# Nanobody substitutions against UPF0310 protein H0X25_07715

The target was the bacterial UPF0310 protein H0X25_07715.

Target sequence: MRSYWVGVASREHVLAAVSGGFCQLNHGKEAPLKRMQPGDRLVYYSPREAMRGGESVQAFTAIGEILDRAARQGPEVKGFSPFRRDVQYFNAREAPIKPLLPHLSFAHGTASWGQVLRRGTFRIERGDYQLIAQAMQVFGESD

Starting nanobody, numbered sequentially along the chain: EVQLVESGGGVVQPGGSLRLSCVASRIEGRYIYMAWYRQTPGNQRDWLATINNNNFPNYADSVKGRFTVSRDNAKNTVYLQMNSLRPEDTALYYCRDYADDYWGQGTLVTVSS

Folding the sequences together gives this model.
């Protein structure tokens, strides 16, 4: 059974990960990556352009499929080697989250939809994934 | 080592057009996602547009409809076509390769009446 995930990272981190064909979640932790299976879907949400500030983005910025390779450590940076998982990313337009909020079940009925996103990585229902994929103009994901 | 070189900046009147180029020369570079940013003195760099290696673009709202990003993969070159330029578009324009976090040196665009 395919699972659908949201990962939260700044746009610059998302686009670096897309350029490398991988994902890193929760600041490079292994645990969220181990929960993913090949064929699962990942959608990145970016609150801002950069981690330490920058302009507000508040949009889904990447979307792809988890590939059949286990999580492995990437290059060391300042004494830490973040865990990565291989992803096949789709061509997609960025999609602002705000027009989607009334229809997303993980955000529906909450006064502070931003609290959900602070989890960094979380599972979503297929219907939420399909709505996001459609907004990002990714064809073939409605099934 | 010098990896990204922007060009095409200059002085133009309001309503005018310029086309910026960014040539990427790093032999091992994959250039999956390239971007244009701009910066005014005392401010951080503002994102303008991204483009992937299949010519699929995304734009900041402030430039959507006026700026067009494109690329020629055979030449490892990314372009920014800027139309309907305004004085507030005056800035130093940079290109960026996301994979290795490289920036160009910038090219200056001045829009003055």
């Amino acid at each position: 059974m395919r699972s659908y995930w949201v990962g939260v990272a700044s746009r610059e981190h998302v686009l670096a990960a897309v350029s490398g064909g991988f994902c890193q979640l929760n600041h490079g932790k292994e645990a969220p990556l181990k929960r993913m299976q090949p064929g699962d879907r990942l959608v990145y949400y970016s609150p801002r352009e950069a981690m330490r500030g920058g302009e507000s983005v508040q949009a889904f910025t990447a979307i792809g499929e988890i590939l059949d390779r286990a999580a492995r450590q990437g290059p060391e940076v300042k004494g830490f080697s973040p865990f990565r998982r291989d992803v096949q990313y789709f061509n997609a337009r960025e999609a602002p989250i705000k027009p989607l909020l009334p229809h997303l079940s993980f955000a529906h009925g909450t006064a502070s939809w931003g609290q959900v996103l602070r989890r960094g990585t979380f599972r979503i229902e297929r219907g939420d994934y399909q709505l996001i994929a459609q907004a990002m103009q990714v064809f073939g994901e409605s099934d | 080592e010098v990896q990204l070189v922007e060009s095409g900046g200059g002085v133009v009147q309001p309503g005018g057009s310029l086309r910026l180029s960014c040539v990427a020369s790093r032999i091992e570079g994959r250039y999956i996602y390239m971007a244009w940013y701009r910066q005014t003195p005392g401010n951080q760099r503002d994102w303008l547009a991204t483009i992937n290696n299949n010519n699929f673009p995304n734009y900041a709202d402030s430039v959507k409809g006026r700026f067009t990003v494109s690329r020629d993969n055979a030449k490892n070159t990314v372009y920014l076509q800027m139309n309907s330029l305004r004085p507030e578009d005056t800035a130093l324009y940079y290109c960026r390769d996301y994979a290795d976090d490289y920036w160009g040196q910038g090219t200056l665009v001045t829009v003055s009446s």

All structures and outcomes here were computed, and no affinity was measured.

## The loops facing the target's helix and its N91–E94 stretch

The first mutant, Y33A in CDR1 with Y98W in CDR3, was a far poorer predicted binder than the starting baseline. Binder Y33 had rested against target L15 and V18, and binder Y98 against E12 and L15. The mutant had no reliable pose. Alanine removes a ring and tryptophan enlarges one, so either could have spoiled the fit around the target's helix.

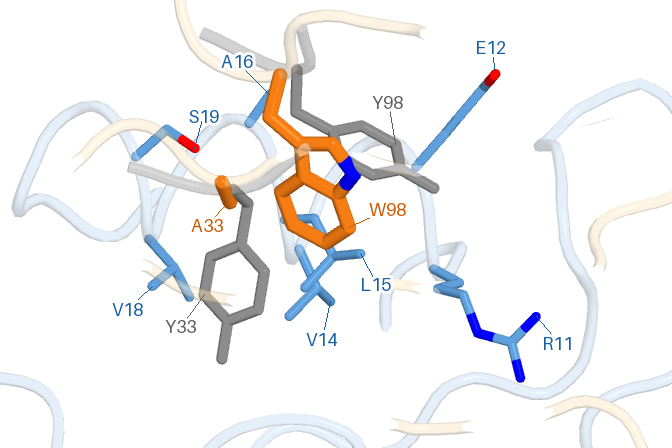
Y33A and Y98W laid onto the earlier pose near target E12, L15 and V18, with old side chains gray, new ones orange and target residues blue. Dashes in these pictures mark polar contacts in a single prediction; only those that persist from model to model count as bonds in the text.

With F56V and R96L, predicted affinity fell sharply. Binder F56, in CDR2, had lain against target N91, A92 and R93, while binder R96, in CDR3, formed a salt bridge with E12. Valine has less reach and leucine no charge, but without a dependable pose their effects could not be separated.

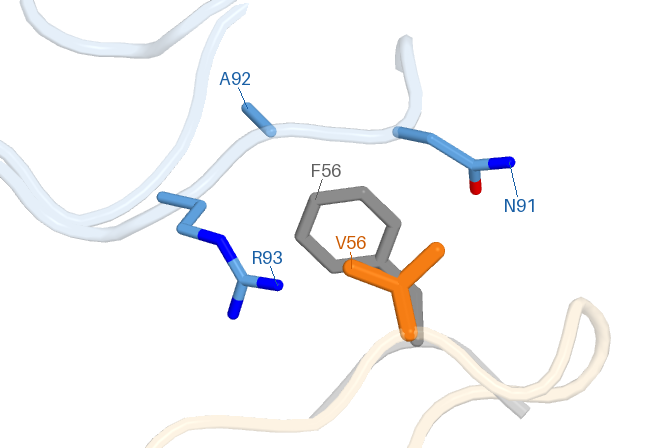
F56V overlaid on the earlier pose beside target N91, A92 and R93.

Combining P57L with Y98F made the modelled interface deteriorate badly. The backbone of binder P57 had hydrogen-bonded to target R93, and the mutant found no convincing placement. Leucine may have altered the shape of CDR2, or the hydroxyl lost from Y98 may have mattered near target E12.

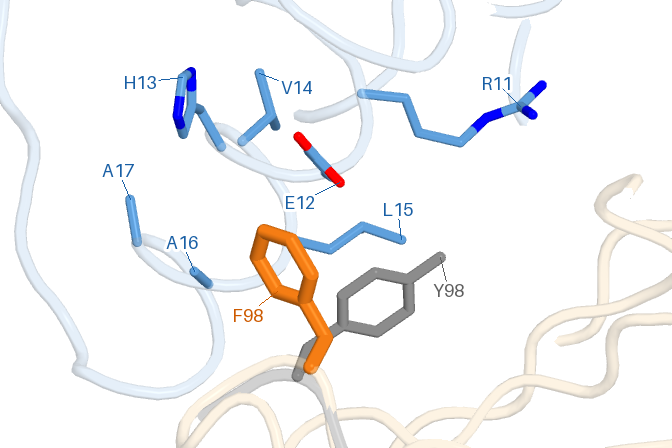
Y98F overlaid on the earlier pose near target E12 and L15.

F56L with Y98V was predicted to destabilize the complex greatly. Aliphatic side chains replaced the binder rings facing target N91–R93 and target E12 and L15. No trustworthy pose emerged, possibly because the smaller residues covered too little surface.

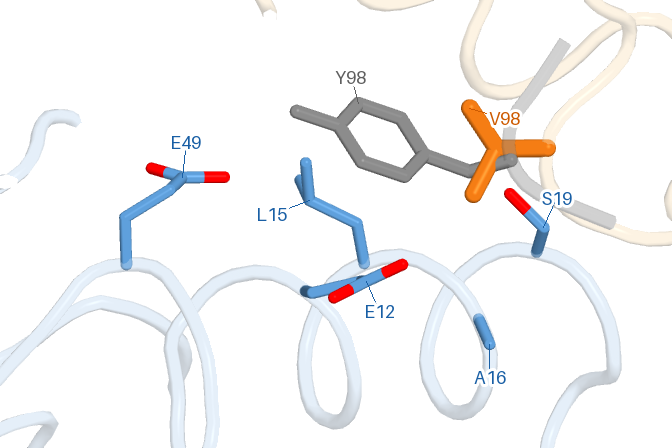
Y98V with target E12, L15, A16, S19 and E49.

The I32Y and R96G mutant was a much poorer predicted binder. Binder I32, in CDR1, had touched target S19, where tyrosine would need more room. Glycine removed the side chain that paired with target E12. The resulting placement was too uncertain to interpret.

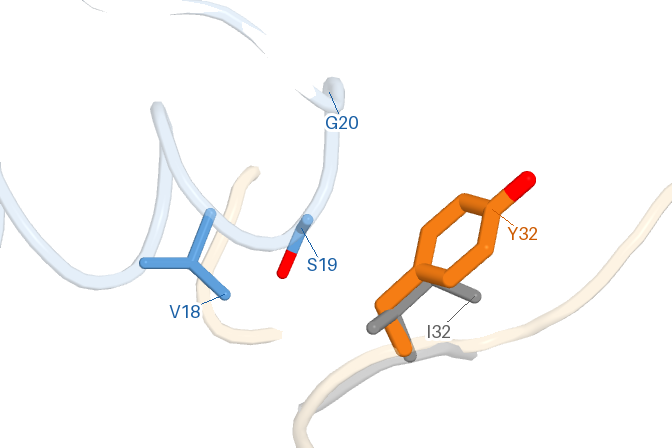
I32Y superposed on the earlier pose near target V18, S19 and G20.

## CDR2 and the target's N91–E94 stretch

N54G with F56L improved the modelled interface, and this mutant became the baseline. Binder N54 had only grazed target N91, and glycine made no lasting contact. Binder L56 packed against target N91, A92 and R93 as phenylalanine had, so that patch did not require a ring. Nearby, binder N58 traded its hydrogen bonds to the backbone of target A92 and E94 for one to the E94 side chain. The loop may have settled differently, though neither substitution could be credited alone. The tolerance of leucine here also made Y98V the likelier problem in the earlier F56L mutant.

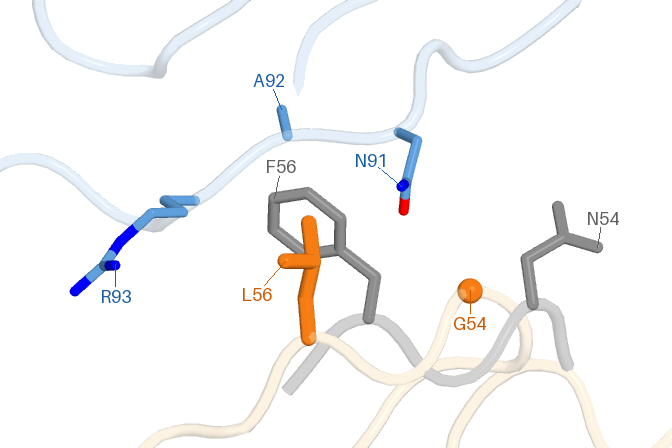
N54G and F56L beside target N91, A92 and R93.

Predicted affinity dropped steeply with N58Y and Y98I, and the pose became unreliable. Tyrosine replaced the compact binder amide that bonded to target E94, while isoleucine replaced the ring against target E12 and L15. Both polar geometry and packing could have suffered.

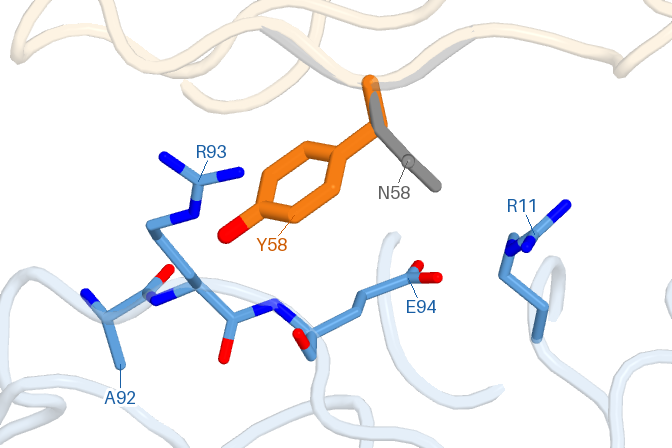
N58Y placed on the earlier pose near target A92, R93 and E94.

L56R with D100G left predicted affinity about the same, so neither was kept. Binder R56 retained the packing against target N91–R93 and reached the backbone of M136 and Q137 with hydrogen bonds. It also brought a positive charge close to target R93, which may have offset that gain. Binder position 100, in CDR3, had no persistent target contact as either aspartate or glycine.

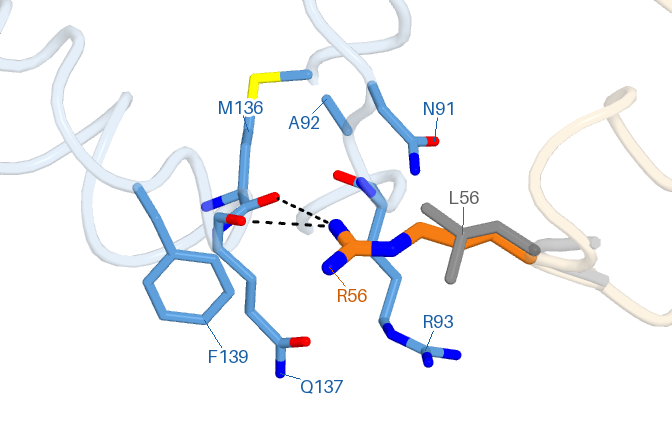
L56R among target N91, A92, R93, M136 and Q137.

G54A with P57T gave a better predicted binder, and both were carried forward with L56 into the new baseline. Binder A54 lightly brushed target N91, which glycine had not steadily touched. Binder P57 had by then lost its steady contact, and T57 restored the backbone hydrogen bond to target R93. Alanine restricts a backbone more than glycine, and threonine less than proline, so the pair may have favored a loop shape better suited to the target.

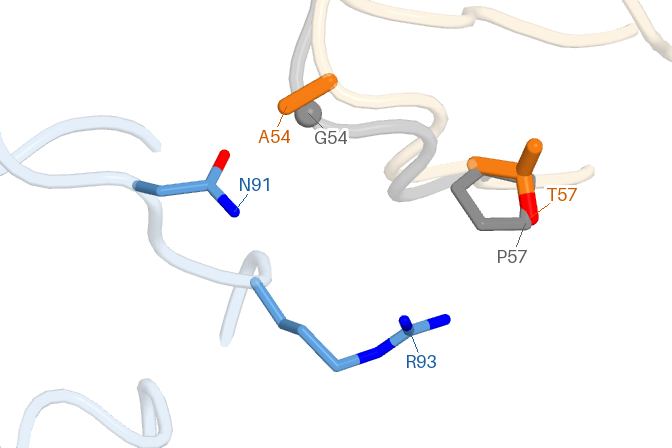
G54A and P57T next to target N91 and R93.

## CDR1 and the target's helix

The modelled interface deteriorated severely with I32F and Y33N. The baseline had binder I32 against target S19 and Y33 against L15 and V18, whereas the mutant could not be placed reliably. Phenylalanine may have been too bulky at 32, and a small polar amide is a poor cover for leucine and valine.

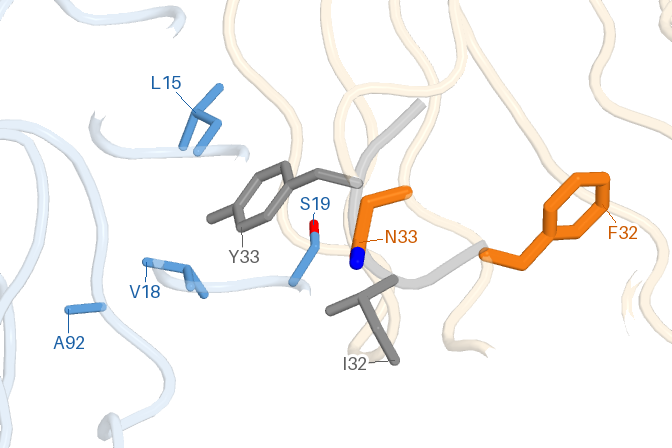
I32F and Y33N overlaid on the earlier pose near target L15, V18 and S19.

Y33L with R96D was predicted to destabilize the complex strongly. In the baseline, binder R96 now formed salt bridges with both target E12 and E49, so aspartate would be expected to turn attraction into repulsion. Leucine kept position 33 hydrophobic but lacked the flat ring that had met target L15 and V18. No credible pose was available to test either explanation.

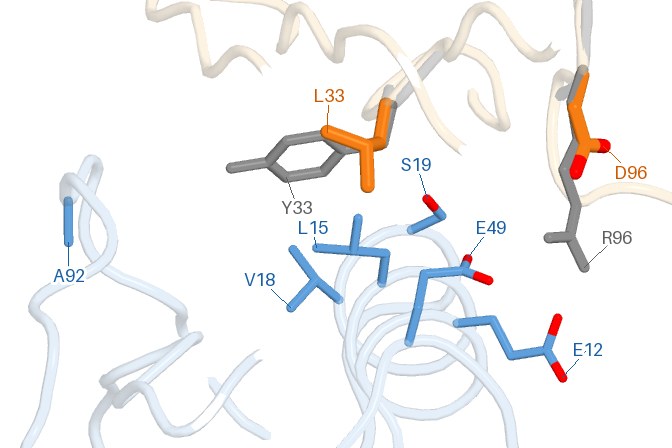
Y33L and R96D laid onto the earlier pose near target E12, L15, V18 and E49.

Y33F with L56Q produced a far poorer predicted binder with no settled pose. Phenylalanine kept the ring that had faced target L15 and V18, dropping only its hydroxyl. Glutamine put a polar group against target N91–R93, where arginine had been tolerated. The baseline contacts did not explain so large a loss.

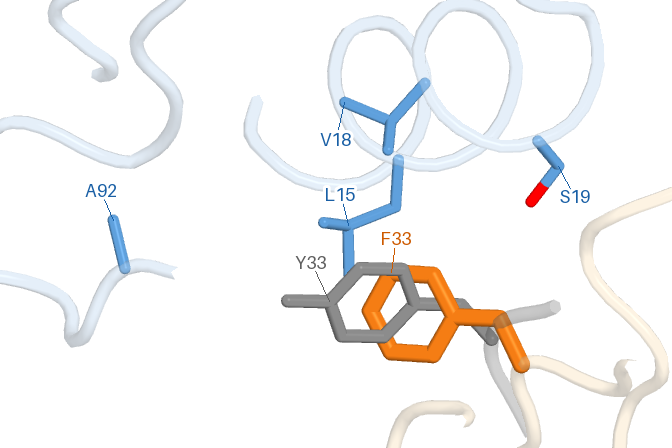
Y33F superposed on the earlier pose near target L15, V18 and S19.

## CDR2 and CDR3 on either side of the site

With N58H and Y98W, predicted affinity fell a long way. Histidine can form hydrogen bonds, but may not have matched the geometry of binder N58 at target E94. Tryptophan again enlarged the ring facing target E12 and L15. As in the first mutant containing Y98W, the pose was unreliable.

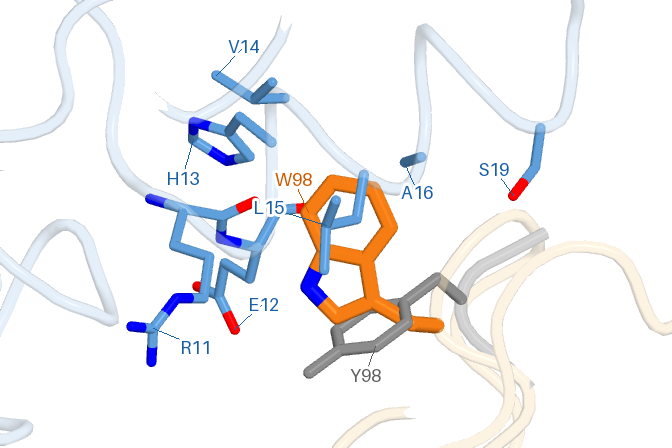
Y98W placed on the earlier pose near target E12, L15 and A16.

L56F with Y98G left the modelled interface much worse, without a dependable pose. Phenylalanine had already packed against target N91–R93 in the starting design. Suspicion therefore fell more on glycine, which removed the whole binder side chain lying over target E12 and L15.

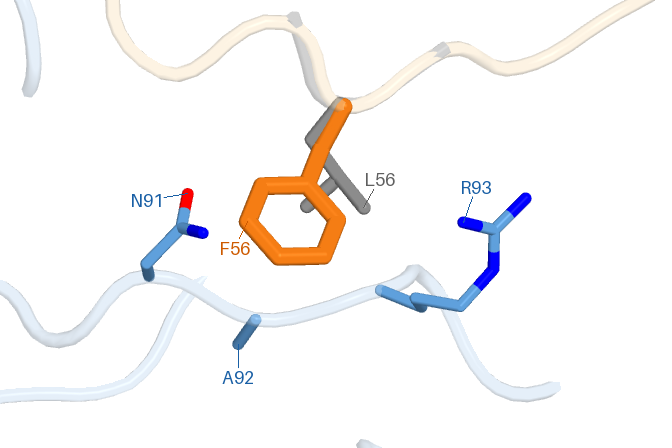
L56F overlaid on the earlier pose beside target N91, A92 and R93.

The T57I and R96K mutant was a far poorer predicted binder and could not be positioned with confidence. Lysine kept the charge of binder R96, but may have been unable to span target E12 and E49 as arginine's broad guanidinium group did. Alternatively, isoleucine may have disturbed the binder backbone that bonded to target R93.

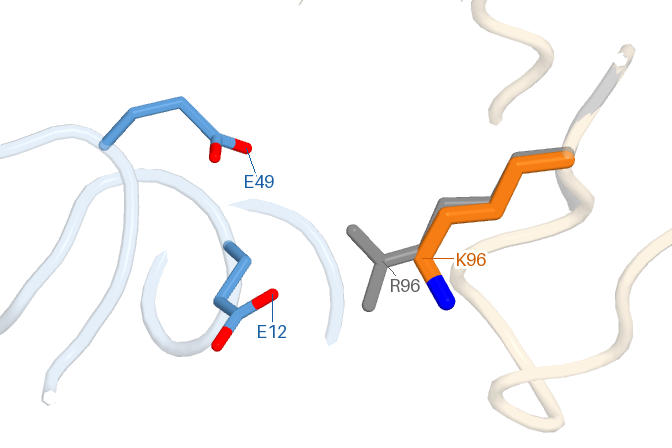
R96K laid onto the earlier pose near target E12 and E49.

## What the predictions favor at this site

The best design carried N54A, F56L and P57T relative to the start. It was a far better predicted binder than the starting nanobody, although confidence in its modelled interface was only moderate.

Final sequence: EVQLVESGGGVVQPGGSLRLSCVASRIEGRYIYMAWYRQTPGNQRDWLATINNANLTNYADSVKGRFTVSRDNAKNTVYLQMNSLRPEDTALYYCRDYADDYWGQGTLVTVSS

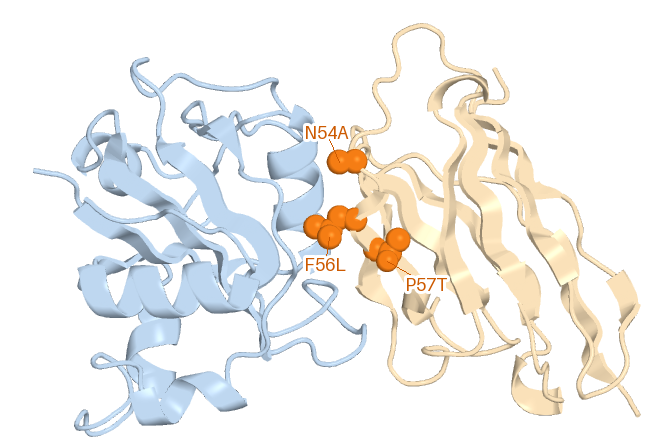
The final complex, with the target pale blue, the binder pale orange and side chains differing from the start as orange spheres.

On the helix side, the predictions favored binder Y33 and Y98 around target L15, I32 against target S19, and R96 between target E12 and E49. The binder's framework contributed as well, though it was never varied: Y37 hydrogen-bonded to target E49, W47 packed against R11 and E49, and Q44 bonded to the backbone of target G54.

Along target N91–E94, the favored CDR2 had N52 and N58 as compact hydrogen-bonding partners for target N91 and E94. It also had a small residue at 54, leucine for packing at 56, and threonine at 57 with its backbone bonded to target R93.

Every mutant altered at binder position 32, 33, 58, 96 or 98 fared far worse in the predictions, as did those with leucine or isoleucine at 57. Substitutions always came in pairs, so none was individually shown to be responsible. Taken together, the predictions favor keeping both tyrosines and the arginine, avoiding even conservative replacements for them, keeping rings out of 32 and 58, and exploring CDR2 positions 54, 56 and 57.